A tryptophan just ahead of the two active-site cysteines marked the surface at which a nanobody (VHH) was modelled against thioredoxin from Oscillatoriales. All structures and effects described here came from computation, not from experiment.

Target sequence: MTANPIDLTTESFKSEVIESTDPVLVDFFAPWCGPCRVMNPLVATIAQDYAGVLKVAKLNVDDAPAIASQYKITAIPSLLVFRNGEVIEHLPGLISQAKLKERLQSLGLAPTALV

Starting nanobody: QVQLQESGGGLVQAGGSLRLSCAASGGIFIIGSMAWFRQAPGKAREFAAGITLGLGRIDYEDSVKGRFTISRDNAKNTMYLQMNSLKPEDTAVYYCAASNQVTLGGPLKPEDVAYWGKGTQVTVSS

Predicted starting complex, target first:
């Protein structure tokens, strides 16, 4: 399964995140944000490792300020995990791959790409 | 690991000036916001001045506005606080602070600080 992070828009957020049958990890970011760029390879790796069990998406807060405001994103980067249209985890700031995988496992999610 | 080193504190007479420096090292590309906090004797540590990296938004606490100027030299990874017209009530330990996030509005809050310096004492005599 090809698993690149999905680039969200205001218009696609409902169908890609809220109505998703899989849990969704959303990376709230901006291109000008230094720490956000440091997170990019981690987010890409998670998308590959959890293909088929976790949808990974990115939302540029400059392009979708209403959605960022709705979910109370006051600083970036921030990771939110959605399940059945509800936020079940909020991870503000830079996070290590090991810590993120630990938090995902606590939500019942395990990597699929360990074959 | 990001490390922050303050310098430039000392004793000064009221009306005088000091310039604080905070040199950042170790993984500095993960820093999104920097700020100066201060803690007066018997008081909580409070925000004095801050700057976001990238957009460069600057915030000042009201009591220092017009007297303090925050700046940053990106090439040296050093933040400065020029403190003019110093008053005895400016006496405090001044802490450099950094966050691994960029705040989208408002000052950096102490609970969101990822890295603290050790602090430098500023004493303003009357």
């Amino acid at each position: 399964m090809t698993a690149n992070p999905i680039d969200l828009t205001t218009e696609s957020f409902k169908s890609e995140v809220i109505e998703s049958t899989d849990p969704v990890l959303v990376d709230f970011f901006a291109p000008w944000c230094g720490p956000c760029r440091v997170m990019n390879p981690l987010v890409a790796t998670i998308a590959q490792d959890y293909a088929g069990v976790l949808k990974v998406a990115k939302l540029n807060v400059d392009d979708a300020p209403a959605i960022a405001s709705q979910y109370k994103i006051t600083a970036i980067p921030s990771l939110l995990v959605f399940r059945n249209g509800e936020v079940i985890e909020h991870l503000p700031g830079l996070i290590s791959q090991a810590k993120l995988k630990e938090r995902l496992q606590s939500l019942g999610l395990a990597p699929t790409a360990l074959v | 690991q990001v490390q922050l080193q303050e310098s430039g504190g000392g004793l000064v007479q009221a009306g005088g000036s000091l310039r604080l420096s905070c040199a950042a090292s170790g993984g500095i590309f993960i820093i999104g916001s920097m700020a100066w906090f201060r803690q007066a004797p018997g008081k909580a540590r409070e925000f004095a001045a801050g700057i976001t990296l990238g957009l460069g938004r600057i915030d000042y606490e009201d009591s220092v506005k017009g007297r303090f100027t925050i700046s940053r030299d990106n090439a040296k990874n050093t933040m400065y606080l020029q403190m003019n017209s110093l008053k005895p009530e400016d006496t405090a330990v001044y802490y450099c602070a950094a966050s691994n996030q960029v705040t989208l509005g408002g000052p950096l809050k102490p609970e969101d600080v990822a890295y603290w310096g050790k602090g430098t004492q500023v004493t303003v005599s009357s």

Residues were numbered sequentially along each chain, not by an antibody scheme. In the starting model, CDR1 residues Phe29 and Ile30 lay against target Val38, and CDR2 residue Leu55 against target Trp32. CDR3 supplied Asn100, Gln101, Val102 and Leu104, which met several target loops. Each mutant was built on and compared with the baseline, the best design up to that point.

Under Val102Trp, in CDR3, predicted binding to the target was far worse. Val102 had fitted against target Trp32 and Cys33 while its backbone hydrogen-bonded to that of Ile76. With tryptophan, the nanobody could not be placed reliably, which suggested that there was no room for an indole where the two backbones met.

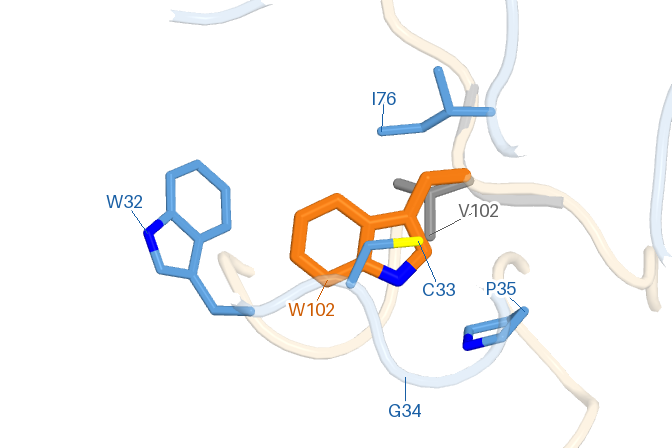
Val102Trp is shown with the old side chain in gray, the new one in orange, and target Trp32, Cys33, Gly34, Pro35 and Ile76 in blue. In every panel, a dashed line is a polar contact in that particular model; the description keeps to bonds found in a majority of the models.

For Leu55Arg in CDR2 together with Leu104Phe in CDR3, the direction of predicted binding was steeply downward. Leu55 had rested on target Trp32, and Leu104 on Ile73, Thr74 and Ile76, with a backbone hydrogen bond to Thr74. The mutant gave no dependable binding geometry. Either the new charge or the larger ring could have disturbed these mostly nonpolar contacts.

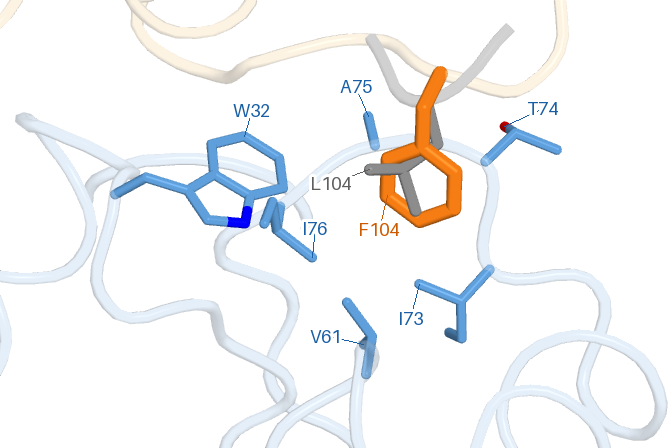
Leu104Phe is shown with target Trp32, Val61 and Ile73 through Ile76.

The combination of Phe29Leu in CDR1 and Leu55Tyr in CDR2 was computed to be unfavorable for binding. Where Phe29 had packed against target Val38, leucine only grazed Gly34, Pro35 and Val38. Tyr55 remained against target Trp32, as leucine had been. The loss could not be assigned to either replacement alone.

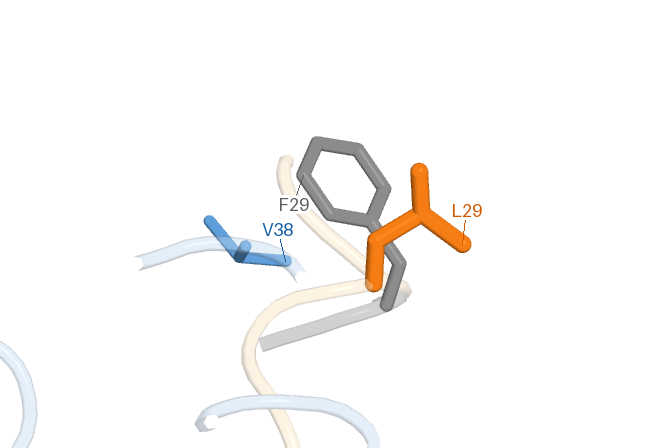
Phe29Leu is shown beside target Val38.

After Gln101Gly, in CDR3, the binder showed a loss in predicted affinity relative to the baseline. Glutamine had contacted target Ala75, Ile76, Pro92 and Gly93, whereas glycine merely brushed Pro35, Ile76 and Pro77. Binder Val102 also lost contact with target Cys33. Removing the side chain probably left the space between the target loops underfilled.

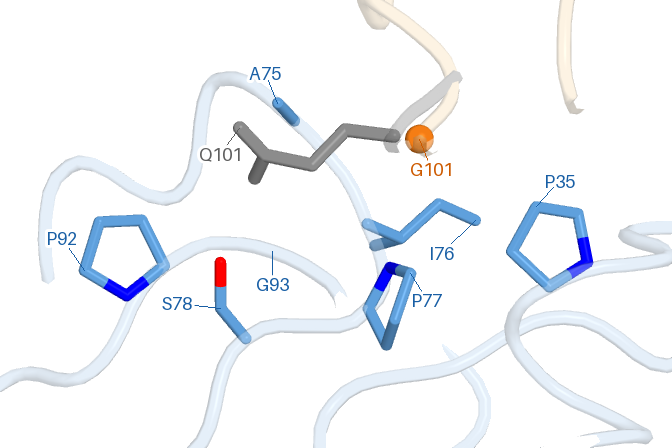
Gln101Gly is shown among target residues including Ala75, Ile76, Pro92 and Gly93.

Under Gly32Phe, in CDR1, modelled binding was much worse. The binder's glycine had made only marginal contact with target Pro35, and the phenylalanine mutant yielded no trustworthy complex. The absence of a side chain may have been what let CDR1 sit comfortably at the start of this target helix.

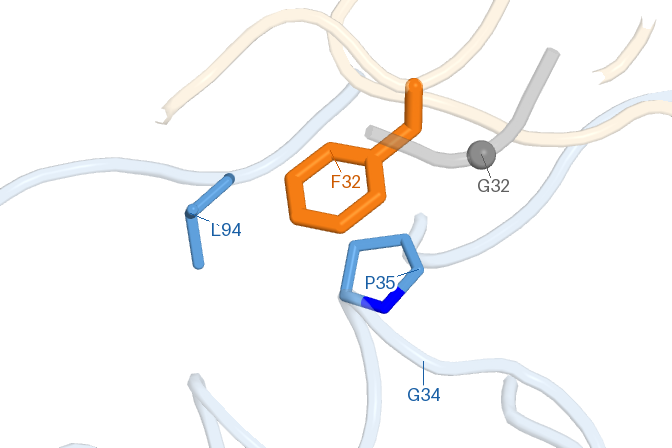
Gly32Phe is shown with target Gly34, Pro35 and Leu94.

With the CDR1 pair Phe29Asp and Ile30Ser, predicted binding moved upward, and this mutant became the baseline. Phe29 had packed against target Val38, and Ile30 against Val38 and Leu94; the smaller, polar residues only skimmed that surface. Meanwhile, binder Gln101 gained a hydrogen bond to the backbone of target Gly93. Hydrophobic packing by CDR1 thus appeared dispensable, and CDR3 may have settled more favorably, although the contributions of the two replacements were not separated.

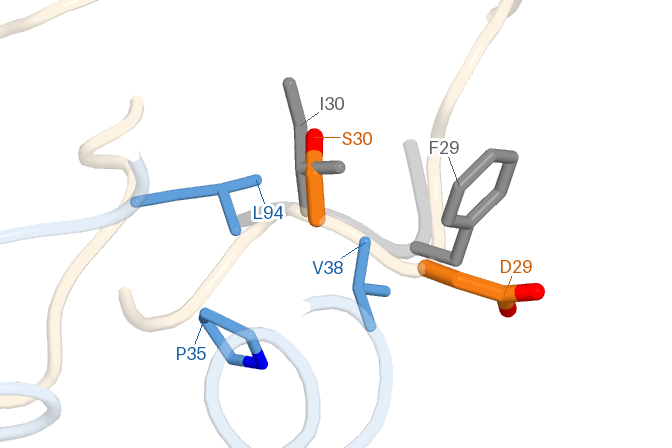
Phe29Asp and Ile30Ser are shown with target Pro35, Val38 and Leu94.

Gln101Met, in CDR3, was favorable for predicted binding and was carried forward. In the baseline, glutamine had contacted target Ala75 and Gly93 and hydrogen-bonded to the Gly93 backbone. Methionine gave up that bond, kept both packing contacts and added Pro92. A flexible, nonpolar side chain of similar length plausibly suited the alanine and proline surfaces better than an amide did.

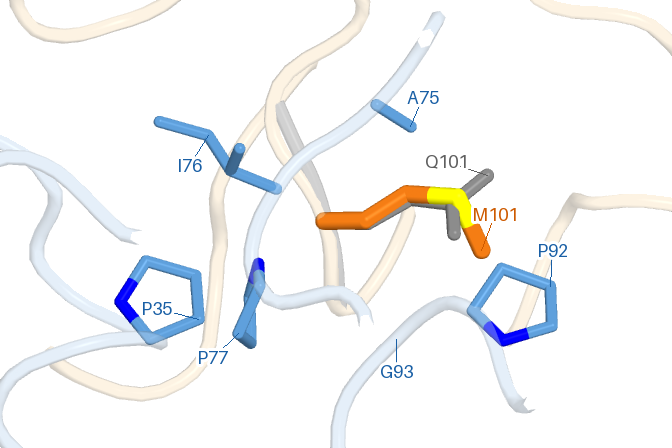
Gln101Met is shown among target residues including Ala75, Pro92 and Gly93.

After Leu104Lys, in CDR3, the binder showed a large loss in computed affinity. Lysine preserved the contact and backbone hydrogen bond with target Thr74, but not the packing that leucine had made against Ile73 and Ile76. Backbone pairing was apparently insufficient without a side chain that matched the two isoleucines, which offered nothing to a charged amine.

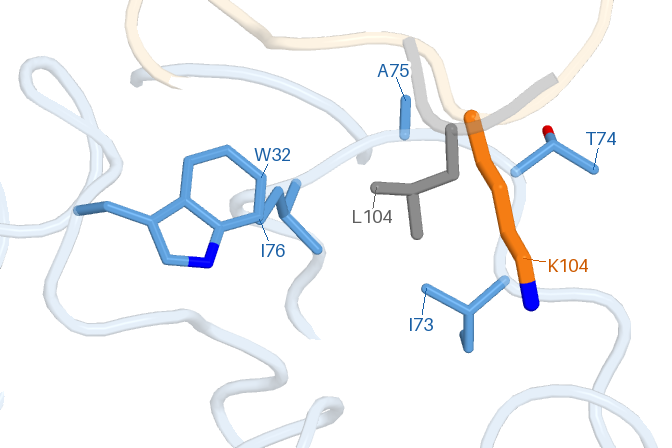
Leu104Lys is shown with target Trp32 and Ile73 through Ile76.

Under Leu53Ile, in CDR2, predicted binding was essentially unaffected, and the baseline kept leucine. Both isomers made only glancing contact with target Trp32. This was consistent with a peripheral position at which moving the branch point of the side chain mattered little.

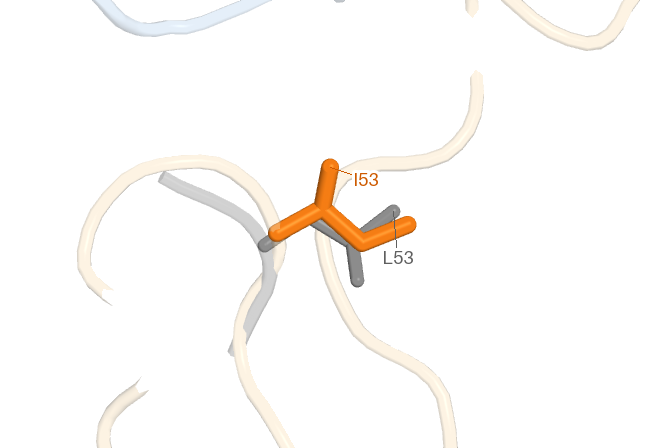
Leu53Ile is shown with no target residue near enough to be drawn.

For Ile31Met in CDR1 combined with Leu55Tyr in CDR2, the predicted change in binding was sharply downward. Residue 31 lightly touched target Pro35 before and after, and residue 55 stayed against target Trp32, so the contacts did not explain the loss. Tyr55 had now appeared in two poorer mutants, each time with another replacement, leaving it suspect but not isolated as the cause.

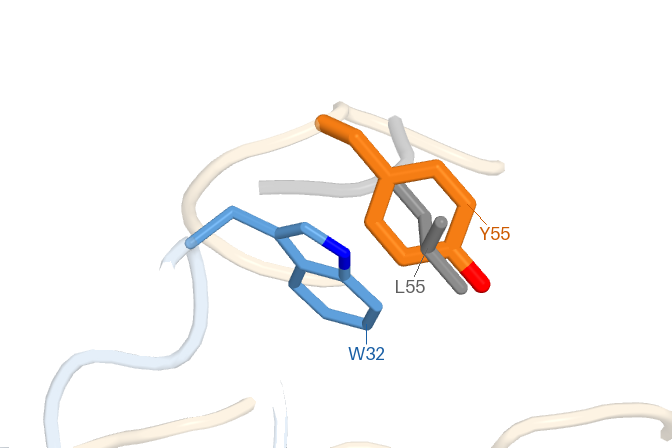
Leu55Tyr is shown beside target Trp32.

Met101Pro, in CDR3, was predicted to be strongly unfavorable for binding. Proline retained contact with target Ala75 and Gly93 but did not reach Pro92. A backbone hydrogen bond present in the baseline, between binder Asn100 and target Leu94, also disappeared. The shorter reach of proline and the constraint its ring places on the backbone were both plausible contributors.

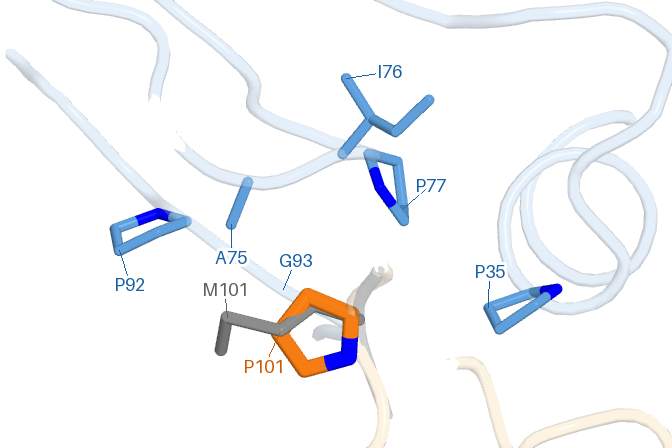
Met101Pro is shown with nearby target residues including Ala75, Pro92 and Gly93.

After Ser33Met, in CDR1, the binder showed a gain in predicted affinity over the baseline, and the replacement was retained. Neither serine nor methionine made a persistent contact with the target, so direct packing did not account for the gain. Methionine might have supported the binding loops from within the nanobody, but this remained conjecture.

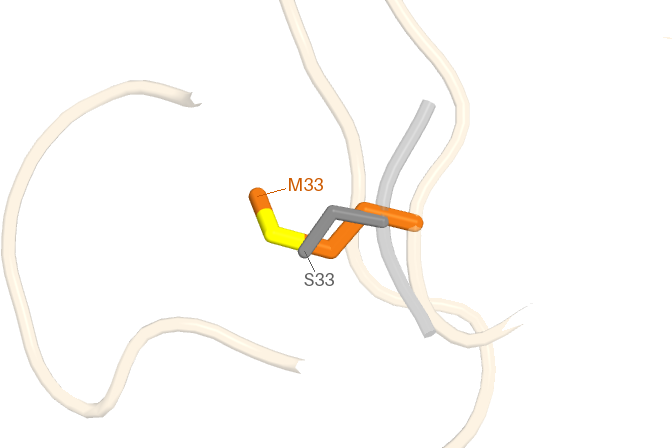
Ser33Met is shown without target residues, none being close enough to draw.

Under Gly32Trp, in CDR1, binding was expected to be far worse. Glycine had scarcely reached target Pro35, whereas the new tryptophan pressed against Gly34 and Pro35. Binder Met101 gained contact with target Ile76, and binder Val102 with target Cys33. Binder Asn100 exchanged its backbone-to-backbone bond with target Leu94 for another hydrogen bond to that residue's backbone. The added contacts were therefore a poor guide to the outcome; as with phenylalanine here, a bulky ring may have strained the fit.

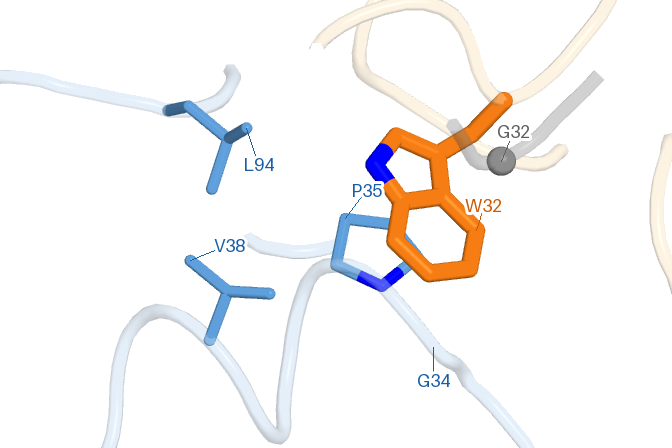
Gly32Trp in the binder is shown with target Gly34, Pro35, Val38 and Leu94.

With Ala114Asp, in CDR3, predicted binding showed no clear movement in either direction, and the baseline was unchanged. Neither residue engaged the target consistently, which probably explained why a charge was tolerated. The backbone bond between binder Asn100 and target Leu94 was lost here too, indicating that its loss alone need not be costly.

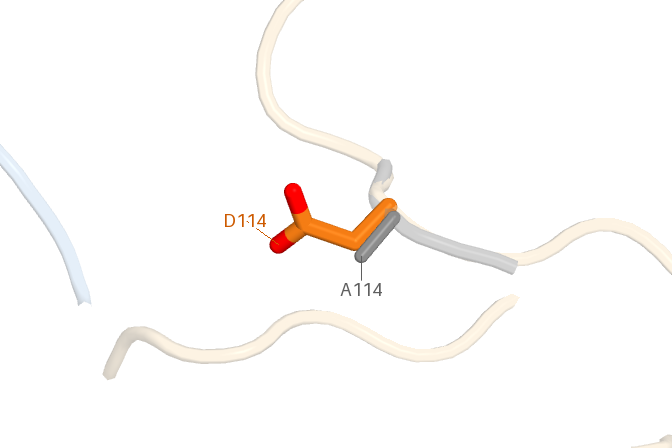
Ala114Asp is shown with no target residue within drawing distance.

Thr103Ser, in CDR3, was approximately neutral for modelled binding and was not adopted. Serine, like threonine, only grazed target Thr74 and Ala75. The backbone bond from binder Asn100 to target Leu94 and the contact of binder Met101 with target Gly93 were lost without evident penalty. Although it lay between two closely packed residues, the threonine methyl group seemed to contribute little.

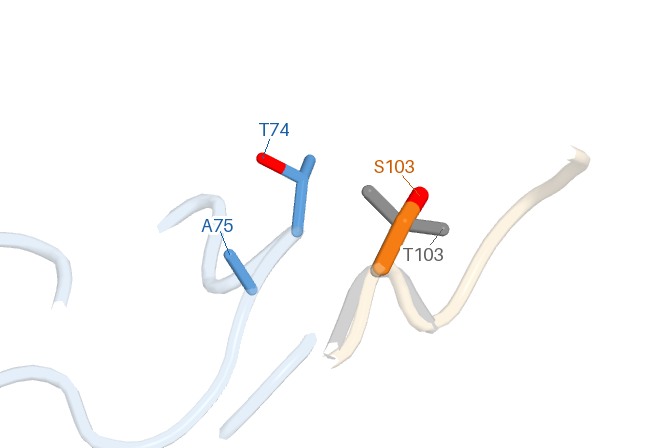
Thr103Ser is shown beside target Thr74 and Ala75.

After Thr103Ile, the binder showed near parity in predicted affinity with the baseline, which again kept threonine. Contact with target Thr74 and Ala75 remained slight, and binder Asn100 again lost its backbone bond to target Leu94. Tolerance of both serine and isoleucine suggested that this position required neither branching nor a hydroxyl group.

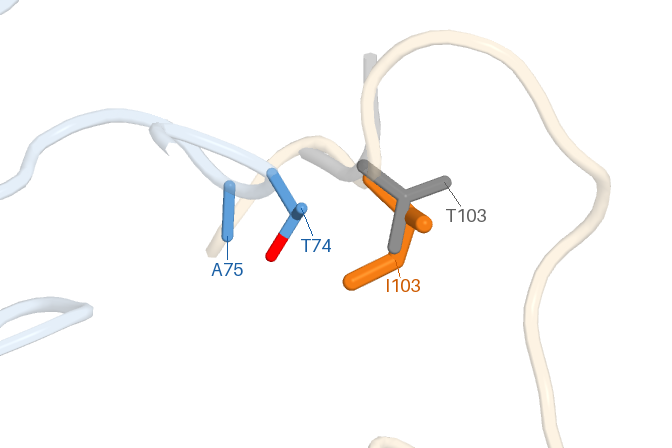
Thr103Ile is shown beside target Thr74 and Ala75.

Under Leu55Trp in CDR2 together with Thr103His in CDR3, predicted binding was worse. Trp55 took the place of leucine against target Trp32, and His103, like threonine, lay at the fringe of Thr74 and Ala75. Binder Met101 lost contact with target Ala75, and binder Asn100 its backbone bond to target Leu94. Either larger side chain could have shifted the interface, and their effects were not resolved.

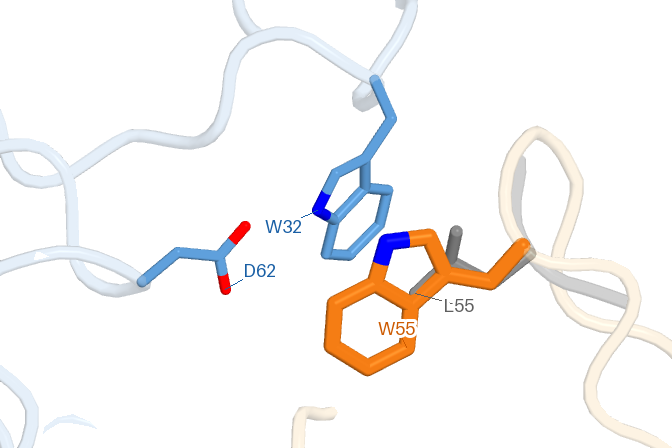
Leu55Trp is shown with target Trp32 and Asp62.

The best design overall carried Phe29Asp, Ile30Ser, Ser33Met and Gln101Met. Its predicted binding was far better than that of the starting nanobody, and its interface was modelled with confidence.

Final nanobody: QVQLQESGGGLVQAGGSLRLSCAASGGIDSIGMMAWFRQAPGKAREFAAGITLGLGRIDYEDSVKGRFTISRDNAKNTMYLQMNSLKPEDTAVYYCAASNMVTLGGPLKPEDVAYWGKGTQVTVSS

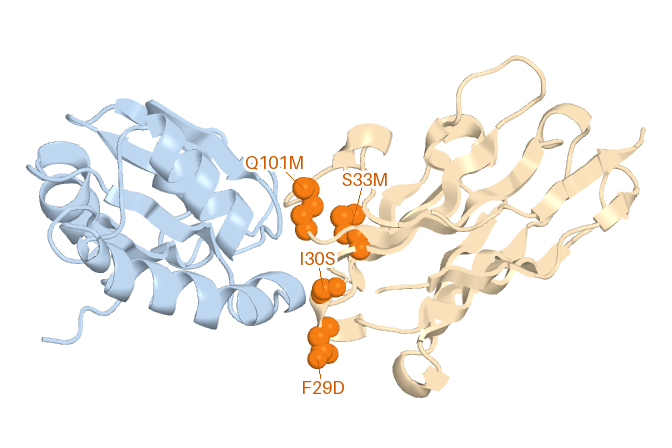
The whole final complex is shown with the target in pale blue, the binder in pale orange, and the side chains that differ from the start as orange spheres.

Taken together, the predictions favored a CDR3 that paired its backbone with the target's loops and covered them with moderately sized nonpolar side chains. In the final model, binder Val102 and Leu104 formed backbone hydrogen bonds with target Ile76 and Thr74, respectively, while Asn100 lay against target Leu94 and made a more dispensable backbone bond to it. Position 101 was best served by flexible methionine, spanning target Ala75, Pro92 and Gly93. Position 102 suited compact valine against target Trp32, and position 104 suited leucine against target Val61, Ile73, Thr74 and Ile76. From CDR2, Leu55 also covered target Trp32, and every mutant with a charged or aromatic residue there fared worse, although always alongside a second replacement.

In CDR1, the predictions favored the small polar pair Asp29 and Ser30, glycine at 32 and, for reasons the contacts did not reveal, methionine at 33. Binder positions 53, 103 and 114 tolerated the single replacements tried but offered no gain. The changes to avoid, according to the models, were aromatic bulk at binder positions 32 and 102, glycine or proline at 101, and a charged side chain such as lysine at 104.